The target is a DUF1572 family protein from a Gemmatimonadaceae bacterium.

Target sequence: MTSAFLIASRDYLLDEYLPKIRLVTTPLTDDDIWWRPVEGSNSIGNLILHIEGNARQWILGGVAGRENHRDRDGEFAARDGHSKAQLLTSLTASFRELGSAIMAVAPARLDEPRVIQGADTTVFGAIYHVVEHVSMHTGQIIQLAKWRAPGTVRLYEASSTSFTPLWKPDSTVAASADATGIADLSEG

Starting binder: SIQKILRQLRKAAKKYENASDEEKKKALKKLYKKNPGISKDDFANLASLQTPFADLAEEPGFADYLEQ

A model of the two together, with the target as the first chain:
Amino acid sequence: MTSAFLIASRDYLLDEYLPKIRLVTTPLTDDDIWWRPVEGSNSIGNLILHIEGNARQWILGGVAGRENHRDRDGEFAARDGHSKAQLLTSLTASFRELGSAIMAVAPARLDEPRVIQGADTTVFGAIYHVVEHVSMHTGQIIQLAKWRAPGTVRLYEASSTSFTPLWKPDSTVAASADATGIADLSEG
Amino acid sequence: SIQKILRQLRKAAKKYENASDEEKKKALKKLYKKNPGISKDDFANLASLQTPFADLAEEPGFADYLEQ
């Protein structure tokens, strides 16, 4: 494992998951953000609070050694009290802090042991956990968004000759988006 | 539509990549006014997806500037 792991971890958080969440929630109302498909399930609002709280605890707290106060029960109990704009502003600010903390890790320290949320792990394991955790919940957020605003948001735009991720910055997309083997996955 | 706004924003991002912050803000305000169906907060959120605009679109007060 090298500095490539740290760069990729930051890039997935800031340039994949966060933009996808911001894009798919754009057509949603605050009611849609707090909607739950069934009693006992989580809303998009719950999931945004949860991924933020987890990522701050594991990276800012566990990896970077910053003091962190987390109300995990409140993440799942919330039913309102935050607008879509407030949730997205907070998540964005948190992910920028996470990106800076990840890039501050010396690669030689990736194997250092940590105990986070009661689990024995390493600096590498904590960063990987956050990336994997955000990825999984981003999928849940996308699915919930599609249920509330079907057909209103696409993650990709395709033409006869090109494929453009709508959630990526244009200059970054032009350099990397021609991985044609992945075309049309988001349209399915 | 959101897709139309994103295409406009991507075109503007290329045109203003090296522009001053003031020129970028004026361009974004002009695009916002051309798209009356989107809220200021949602437009700011979409603008923040474009690298040249990301920091500007997330500054406190940017969404209010769009409506001035």

Every structure and every effect on binding that we discuss here is predicted by computation, not measured.

## Candidate 1: position 42

We begin with arginine in place of Asp42, in the binder's third helix, and the result is a poorer predicted binder. The mutation reverses a charge, but neither version can be placed reliably on the target, so we have no contacts to explain the difference. The starting design remains the current lead.

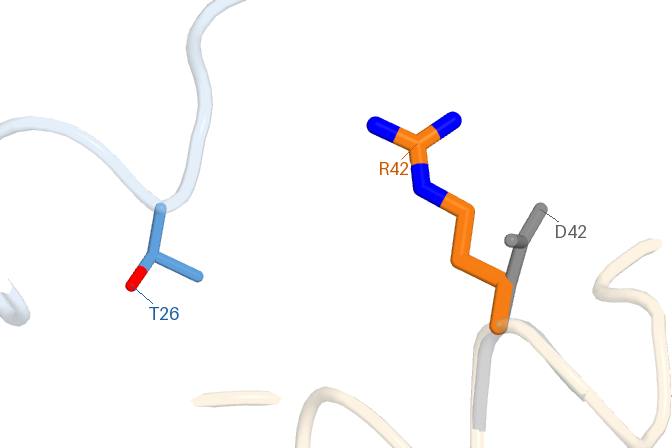
Arginine (orange) in place of binder Asp42 (gray) is shown with the target's Thr26 (blue), the old binder overlaid on the new pose. These views use one predicted model apiece and draw its polar contacts as dashes; the description keeps to bonds found in a majority of the models.

## Candidate 2: position 48

With alanine in place of Ser48, in the same binder helix, the modelled interface improves. The binder now has a credible pose, in which Ala48 just grazes the target's Arg22. So light a contact explains little, but alanine favors a helix more than serine does and may steady this segment. This candidate becomes the current lead.

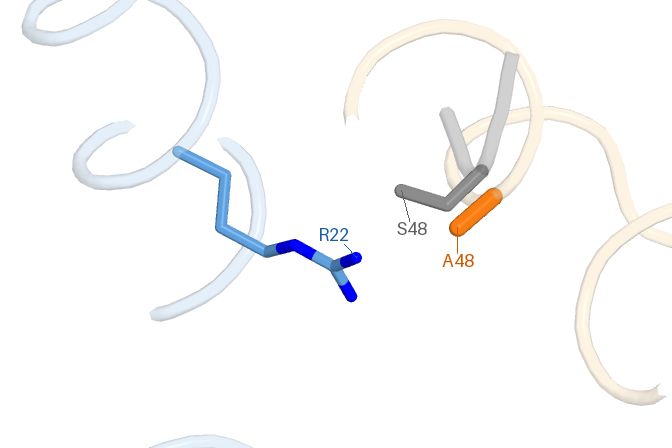
Alanine in place of binder Ser48 appears with the target's Arg22.

## Candidate 3: position 45

Aspartate in place of Asn45, also in the third helix, is predicted to be severely damaging. The binder's asparagine hydrogen-bonds to the target's Arg22, including its backbone, and to Thr26. With aspartate, the binder's placement becomes uncertain again. A negative charge might look attractive beside arginine, but aspartate lacks the amide's hydrogen-bond donor, which this site may need. We keep Asn45.

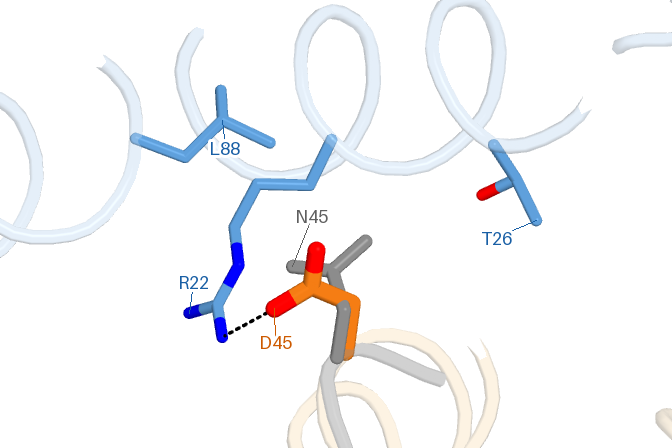
Aspartate in place of binder Asn45 is drawn with target residues Arg22, Thr26 and Leu88.

## Candidate 4: position 58

Next comes aspartate in place of Glu58, in a binder loop, and this is expected to be a much stronger binder. Both acids form salt bridges with the target's Arg22 and Arg96, but the shorter one also rests against Arg96. Elsewhere, binder Leu49 gains contact with target Leu23, while binder Asn45 loses its hydrogen bond to the Arg22 backbone. Perhaps the shorter reach lets the surfaces settle together more snugly. Asp58 joins Ala48 in the current lead.

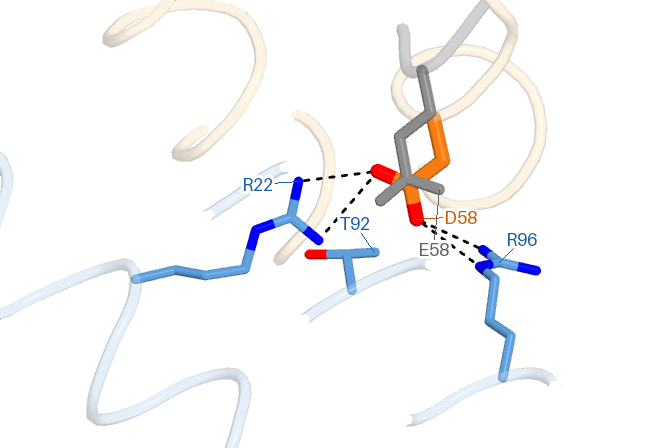
Aspartate in place of binder Glu58 is shown with the target's Arg22, Thr92 and Arg96.

## Candidate 5: position 10

In the binder's first helix, leucine in place of Arg10 is computed to be unfavorable. Arginine hydrogen-bonds to the target's backbone at Pro165 and Lys168 and lies against Leu166. Leucine trades all that for contact with target Pro169. Its hydrocarbon side chain cannot donate hydrogen bonds, which probably explains the loss. Arg10 stays.

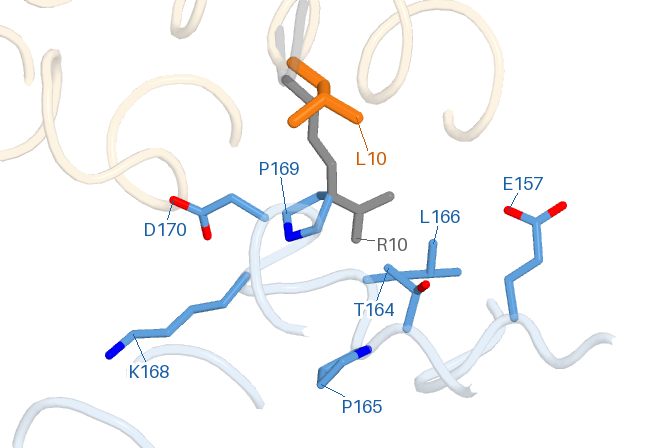
Leucine in place of binder Arg10 appears with target residues including Pro165, Leu166, Lys168 and Pro169.

## Candidate 6: position 54

With isoleucine in place of Ala54, in the binder's fourth helix, the modelled interface deteriorates. Either side chain only brushes the target's Arg96, so the added hydrophobic bulk finds no new partner. The contacts don't tell us why it does harm. The current lead is unchanged.

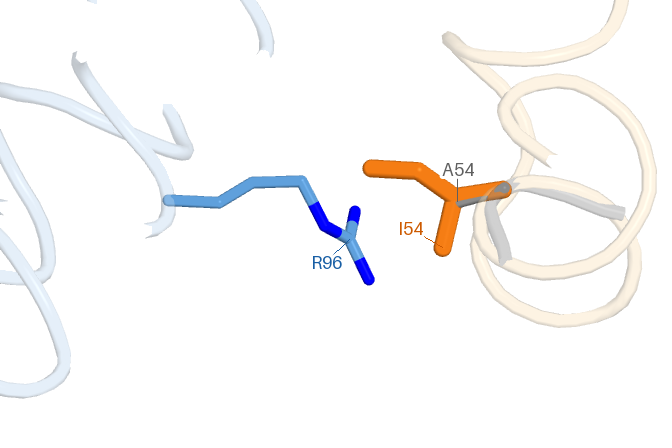
Isoleucine in place of binder Ala54 is drawn with the target's Arg96.

## Candidate 7: position 6

Phenylalanine in place of Leu6, in the first helix, gives a poorer predicted binder. Leucine sits against the target's Leu166, and the ring reaches Trp167 as well. Binder Gln3 also gains contact with target Val153, and binder Asn45 gains hydrogen bonds to target Thr26 and the Arg22 backbone. These gains leave the outcome unexplained, and they remind us that more contacts need not mean a better fit. We set this candidate aside.

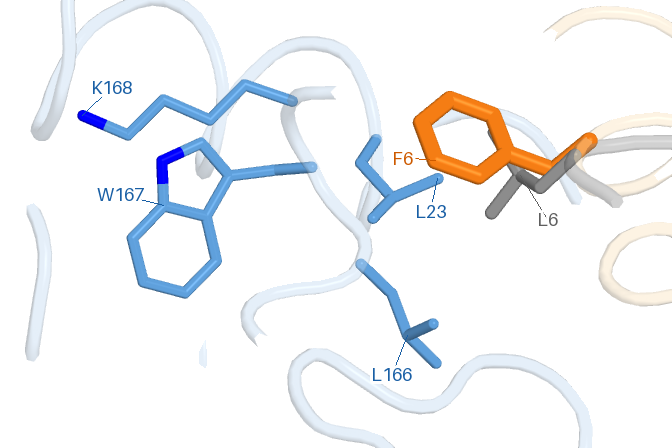
Phenylalanine in place of binder Leu6 is shown with the target's Leu23, Leu166, Trp167 and Lys168.

## Candidate 8: position 50

Leucine in place of Gln50, in a binder loop, is predicted to be tolerated, with little change either way. Glutamine touches the target's Pro169, and leucine touches both Pro169 and Asp170. Binder Leu49 now meets that proline too, and the backbone of binder Thr51 hydrogen-bonds to Asp170. The added contacts bring no clear net benefit, so the current lead keeps Gln50.

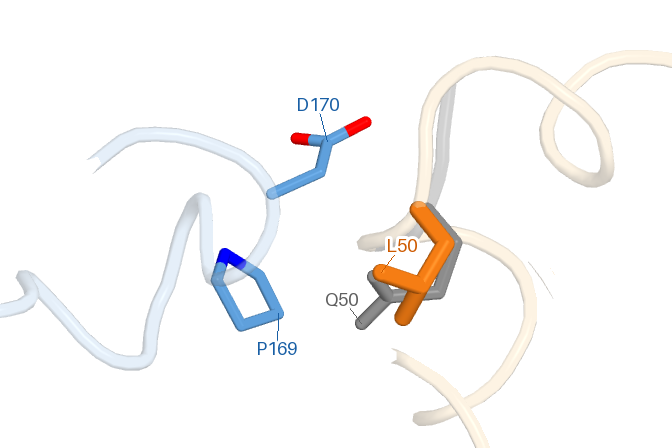
Leucine in place of binder Gln50 appears with the target's Pro169 and Asp170.

## Candidate 9: position 58

With asparagine in place of Asp58, we have what is expected to be a weaker binder. The salt bridges to the target's Arg22 and Arg96, and the packing against Arg96, give way to hydrogen bonding with Arg22 alone. Binder Leu49 also loses contact with target Leu23. Since the amide and the acid are nearly the same size, the negative charge is probably what matters. We retain Asp58.

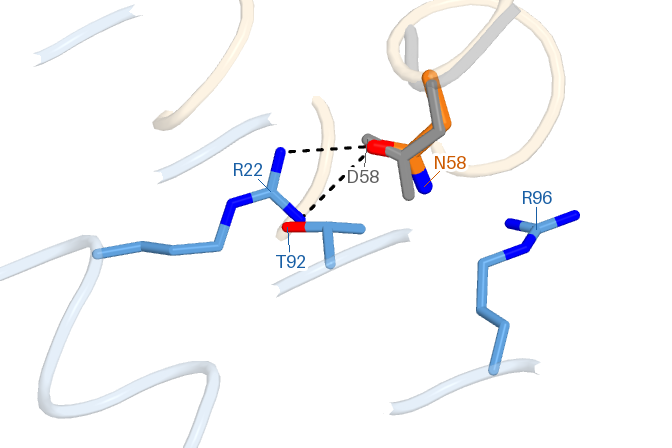
Asparagine in place of binder Asp58 is drawn with the target's Arg22, Thr92 and Arg96.

## Candidate 10: position 41

Glutamate in place of Asp41, in the binder's third helix, leaves the modelled interface about the same. Each acid leans on the target's Ala85. With no salt bridge to align, side-chain length may matter little here. The mutation is not carried forward.

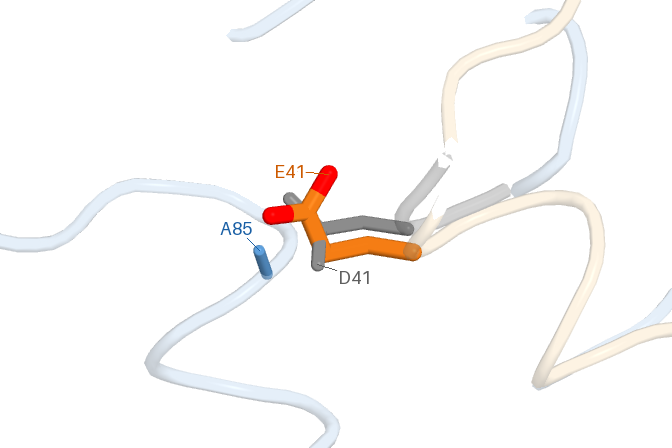
Glutamate in place of binder Asp41 is shown with the target's Ala85.

## Candidate 11: position 49

Further along that binder helix, isoleucine in place of Leu49 is computed to be unfavorable. Leucine nestles among the target's Pro19, Leu23 and Trp167, a hydrophobic patch. Isoleucine keeps those partners and adds Arg22, so no lost contact explains the result. Its branch next to the backbone may suit the helix or the patch less well. Leu49 stays.

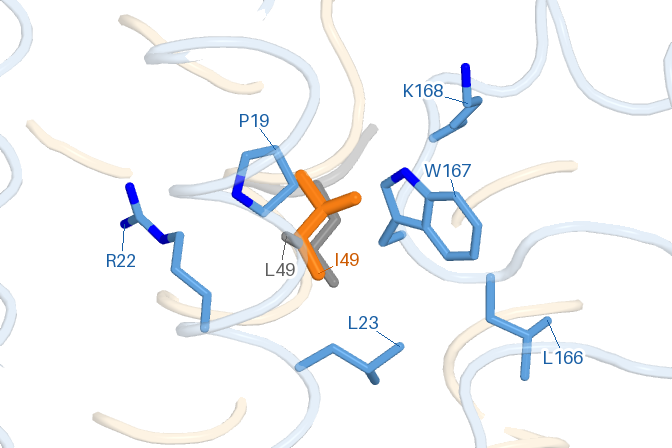
Isoleucine in place of binder Leu49 appears with target residues including Pro19, Arg22, Leu23 and Trp167.

## Candidate 12: position 3

Alanine in place of Gln3, near the start of the binder's first helix, is predicted to be damaging. Glutamine makes only glancing contact with the target's Arg154 and Leu166, and alanine has no consistent contact at all. That suggests even a light touch can contribute, and we keep the glutamine.

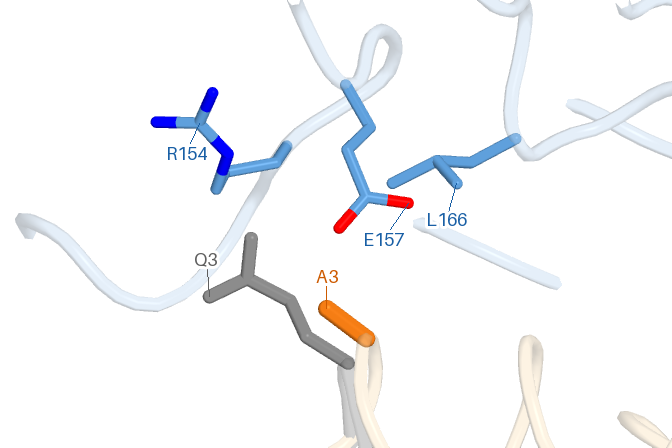
Alanine in place of binder Gln3 is drawn with the target's Arg154, Glu157 and Leu166.

## Candidate 13: position 54

Arginine in place of Ala54 gives a better predicted binder. Where alanine merely skimmed the target's Arg96, arginine forms a salt bridge with target Asp15. There are possible costs: its positive charge sits close to Arg96, and binder Asp58 no longer packs against that residue. The new ion pair apparently outweighs them, and it is something isoleucine could not offer. Arg54 enters the current lead alongside Ala48 and Asp58.

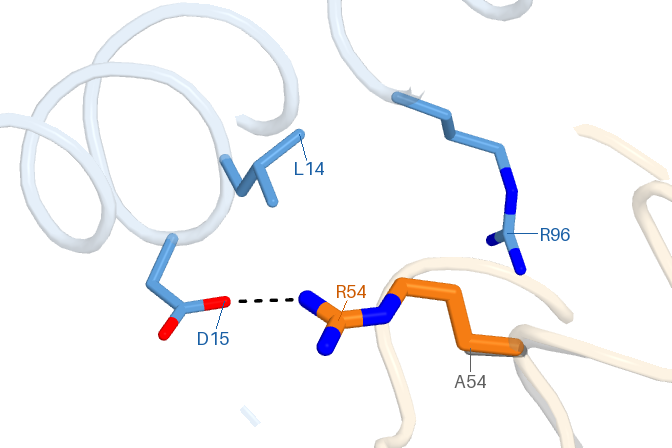
Arginine in place of binder Ala54 is shown with the target's Leu14, Asp15 and Arg96.

## Candidate 14: position 55

Next door on the binder, glutamate in place of Asp55 makes the modelled interface deteriorate. Aspartate forms a salt bridge with the target's Arg96, whereas glutamate hardly meets it. Binder Asp58 regains its packing against Arg96, but binder Asn45 loses its packing against target Arg22. The charge is unchanged, so the longer side chain probably carries it out of position. Asp55 remains.

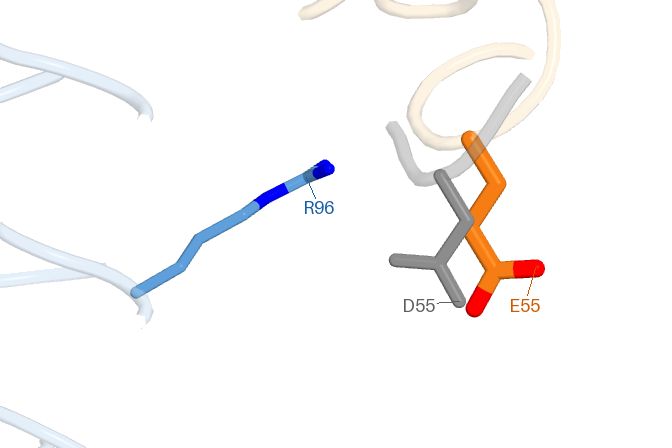
Glutamate in place of binder Asp55 appears with the target's Arg96.

## Candidate 15: position 48

Aspartate in place of the binder's Ala48 is computed to be strongly unfavorable. Alanine's faint contact with the target's Arg22 becomes close packing and a salt bridge, yet binder Leu6 loses contact with target Leu166. One reading is that accommodating the acid shifts the binder at the expense of its first helix. Alanine has now fared better than both serine and aspartate, which points to a small, nonpolar helix former here. We keep Ala48.

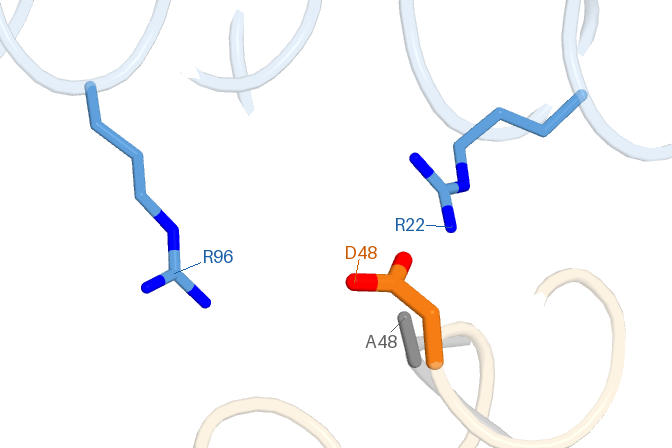
Aspartate in place of binder Ala48 is drawn with the target's Arg22 and Arg96.

## Candidate 16: position 6

Now we see phenylalanine in place of Leu6 in a binder that carries Arg54, and it is expected to bind more weakly than the current lead. Both side chains touch the target's Leu166, and this time the ring adds no partner. Having lost out in two backgrounds, it may simply be too bulky or rigid for this spot. The mutation is dropped.

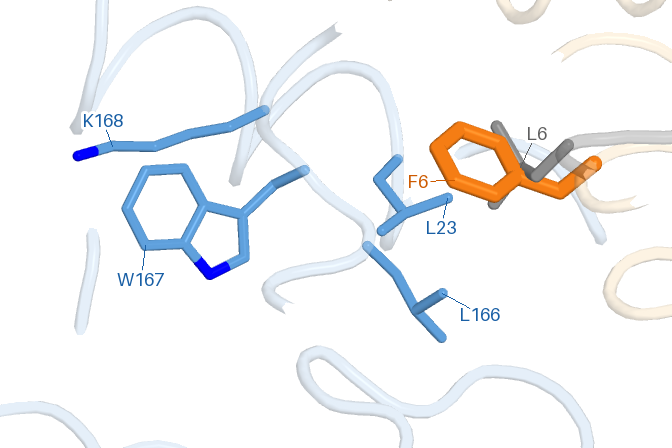
Phenylalanine in place of binder Leu6 appears with target residues Leu23, Leu166, Trp167 and Lys168.

## Candidate 17: position 6

Isoleucine in place of the binder's Leu6 is predicted to be advantageous. Like leucine, it rests against the target's Leu166, but binder Arg10 now gains a salt bridge with target Asp170. Different branching, without phenylalanine's bulk, may adjust how the first helix sits and bring those charges together. Ile6 is carried into the current lead.

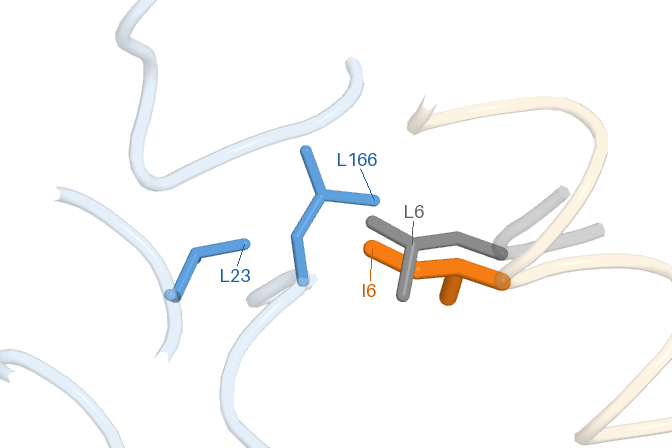
Isoleucine in place of binder Leu6 is shown with the target's Leu23 and Leu166.

## What this target wants

The best design overall has isoleucine in place of Leu6, alanine in place of Ser48, arginine in place of Ala54 and aspartate in place of Glu58. It is a far better predicted binder than the starting design, and its interface is modelled with confidence.

Final binder: SIQKIIRQLRKAAKKYENASDEEKKKALKKLYKKNPGISKDDFANLAALQTPFRDLADEPGFADYLEQ

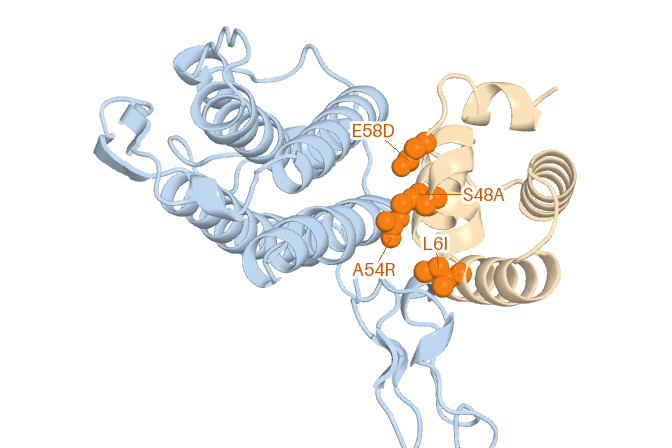
The whole final complex shows the target in pale blue and the binder in pale orange, with side chains that differ from the start as orange spheres.

The predictions favor, first, charges with the proper reach. Binder Asp58 pairs with the target's Arg22 and Arg96, and binder Asp55 with Arg96. Aspartate is preferred to glutamate at both positions. Beside them, the long, positive side chain of binder Arg54 reaches target Asp15.

Second, they favor a well-fitted third helix. It offers leucine at position 49 to the target's Pro19, Leu23 and Trp167, a neutral amide at 45 to hydrogen-bond with target Arg22, and a small alanine at 48. Binder Asp42 pairs with target Lys84 and, like binder Leu46, lies against target Thr26. Position 41 accepts either acid.

Third, they favor a first helix with isoleucine at position 6 against target Leu166, glutamine retained at 3, and arginine at 10 to engage the target's backbone and Asp170. Binder Ile2 meets target Thr26 and Pro27, while binder Arg7 and Lys14 pair with target Glu157 and Asp170 respectively, although no candidate tests those positions.

On the binder, the predictions argue against aspartate at 45 or 48 above all. They also disfavor phenylalanine at 6, leucine at 10, isoleucine at 49 or 54, and removing the negative charge at 58 or reversing it at 42. What they reward is a side chain whose length, shape and charge suit the interface as a whole.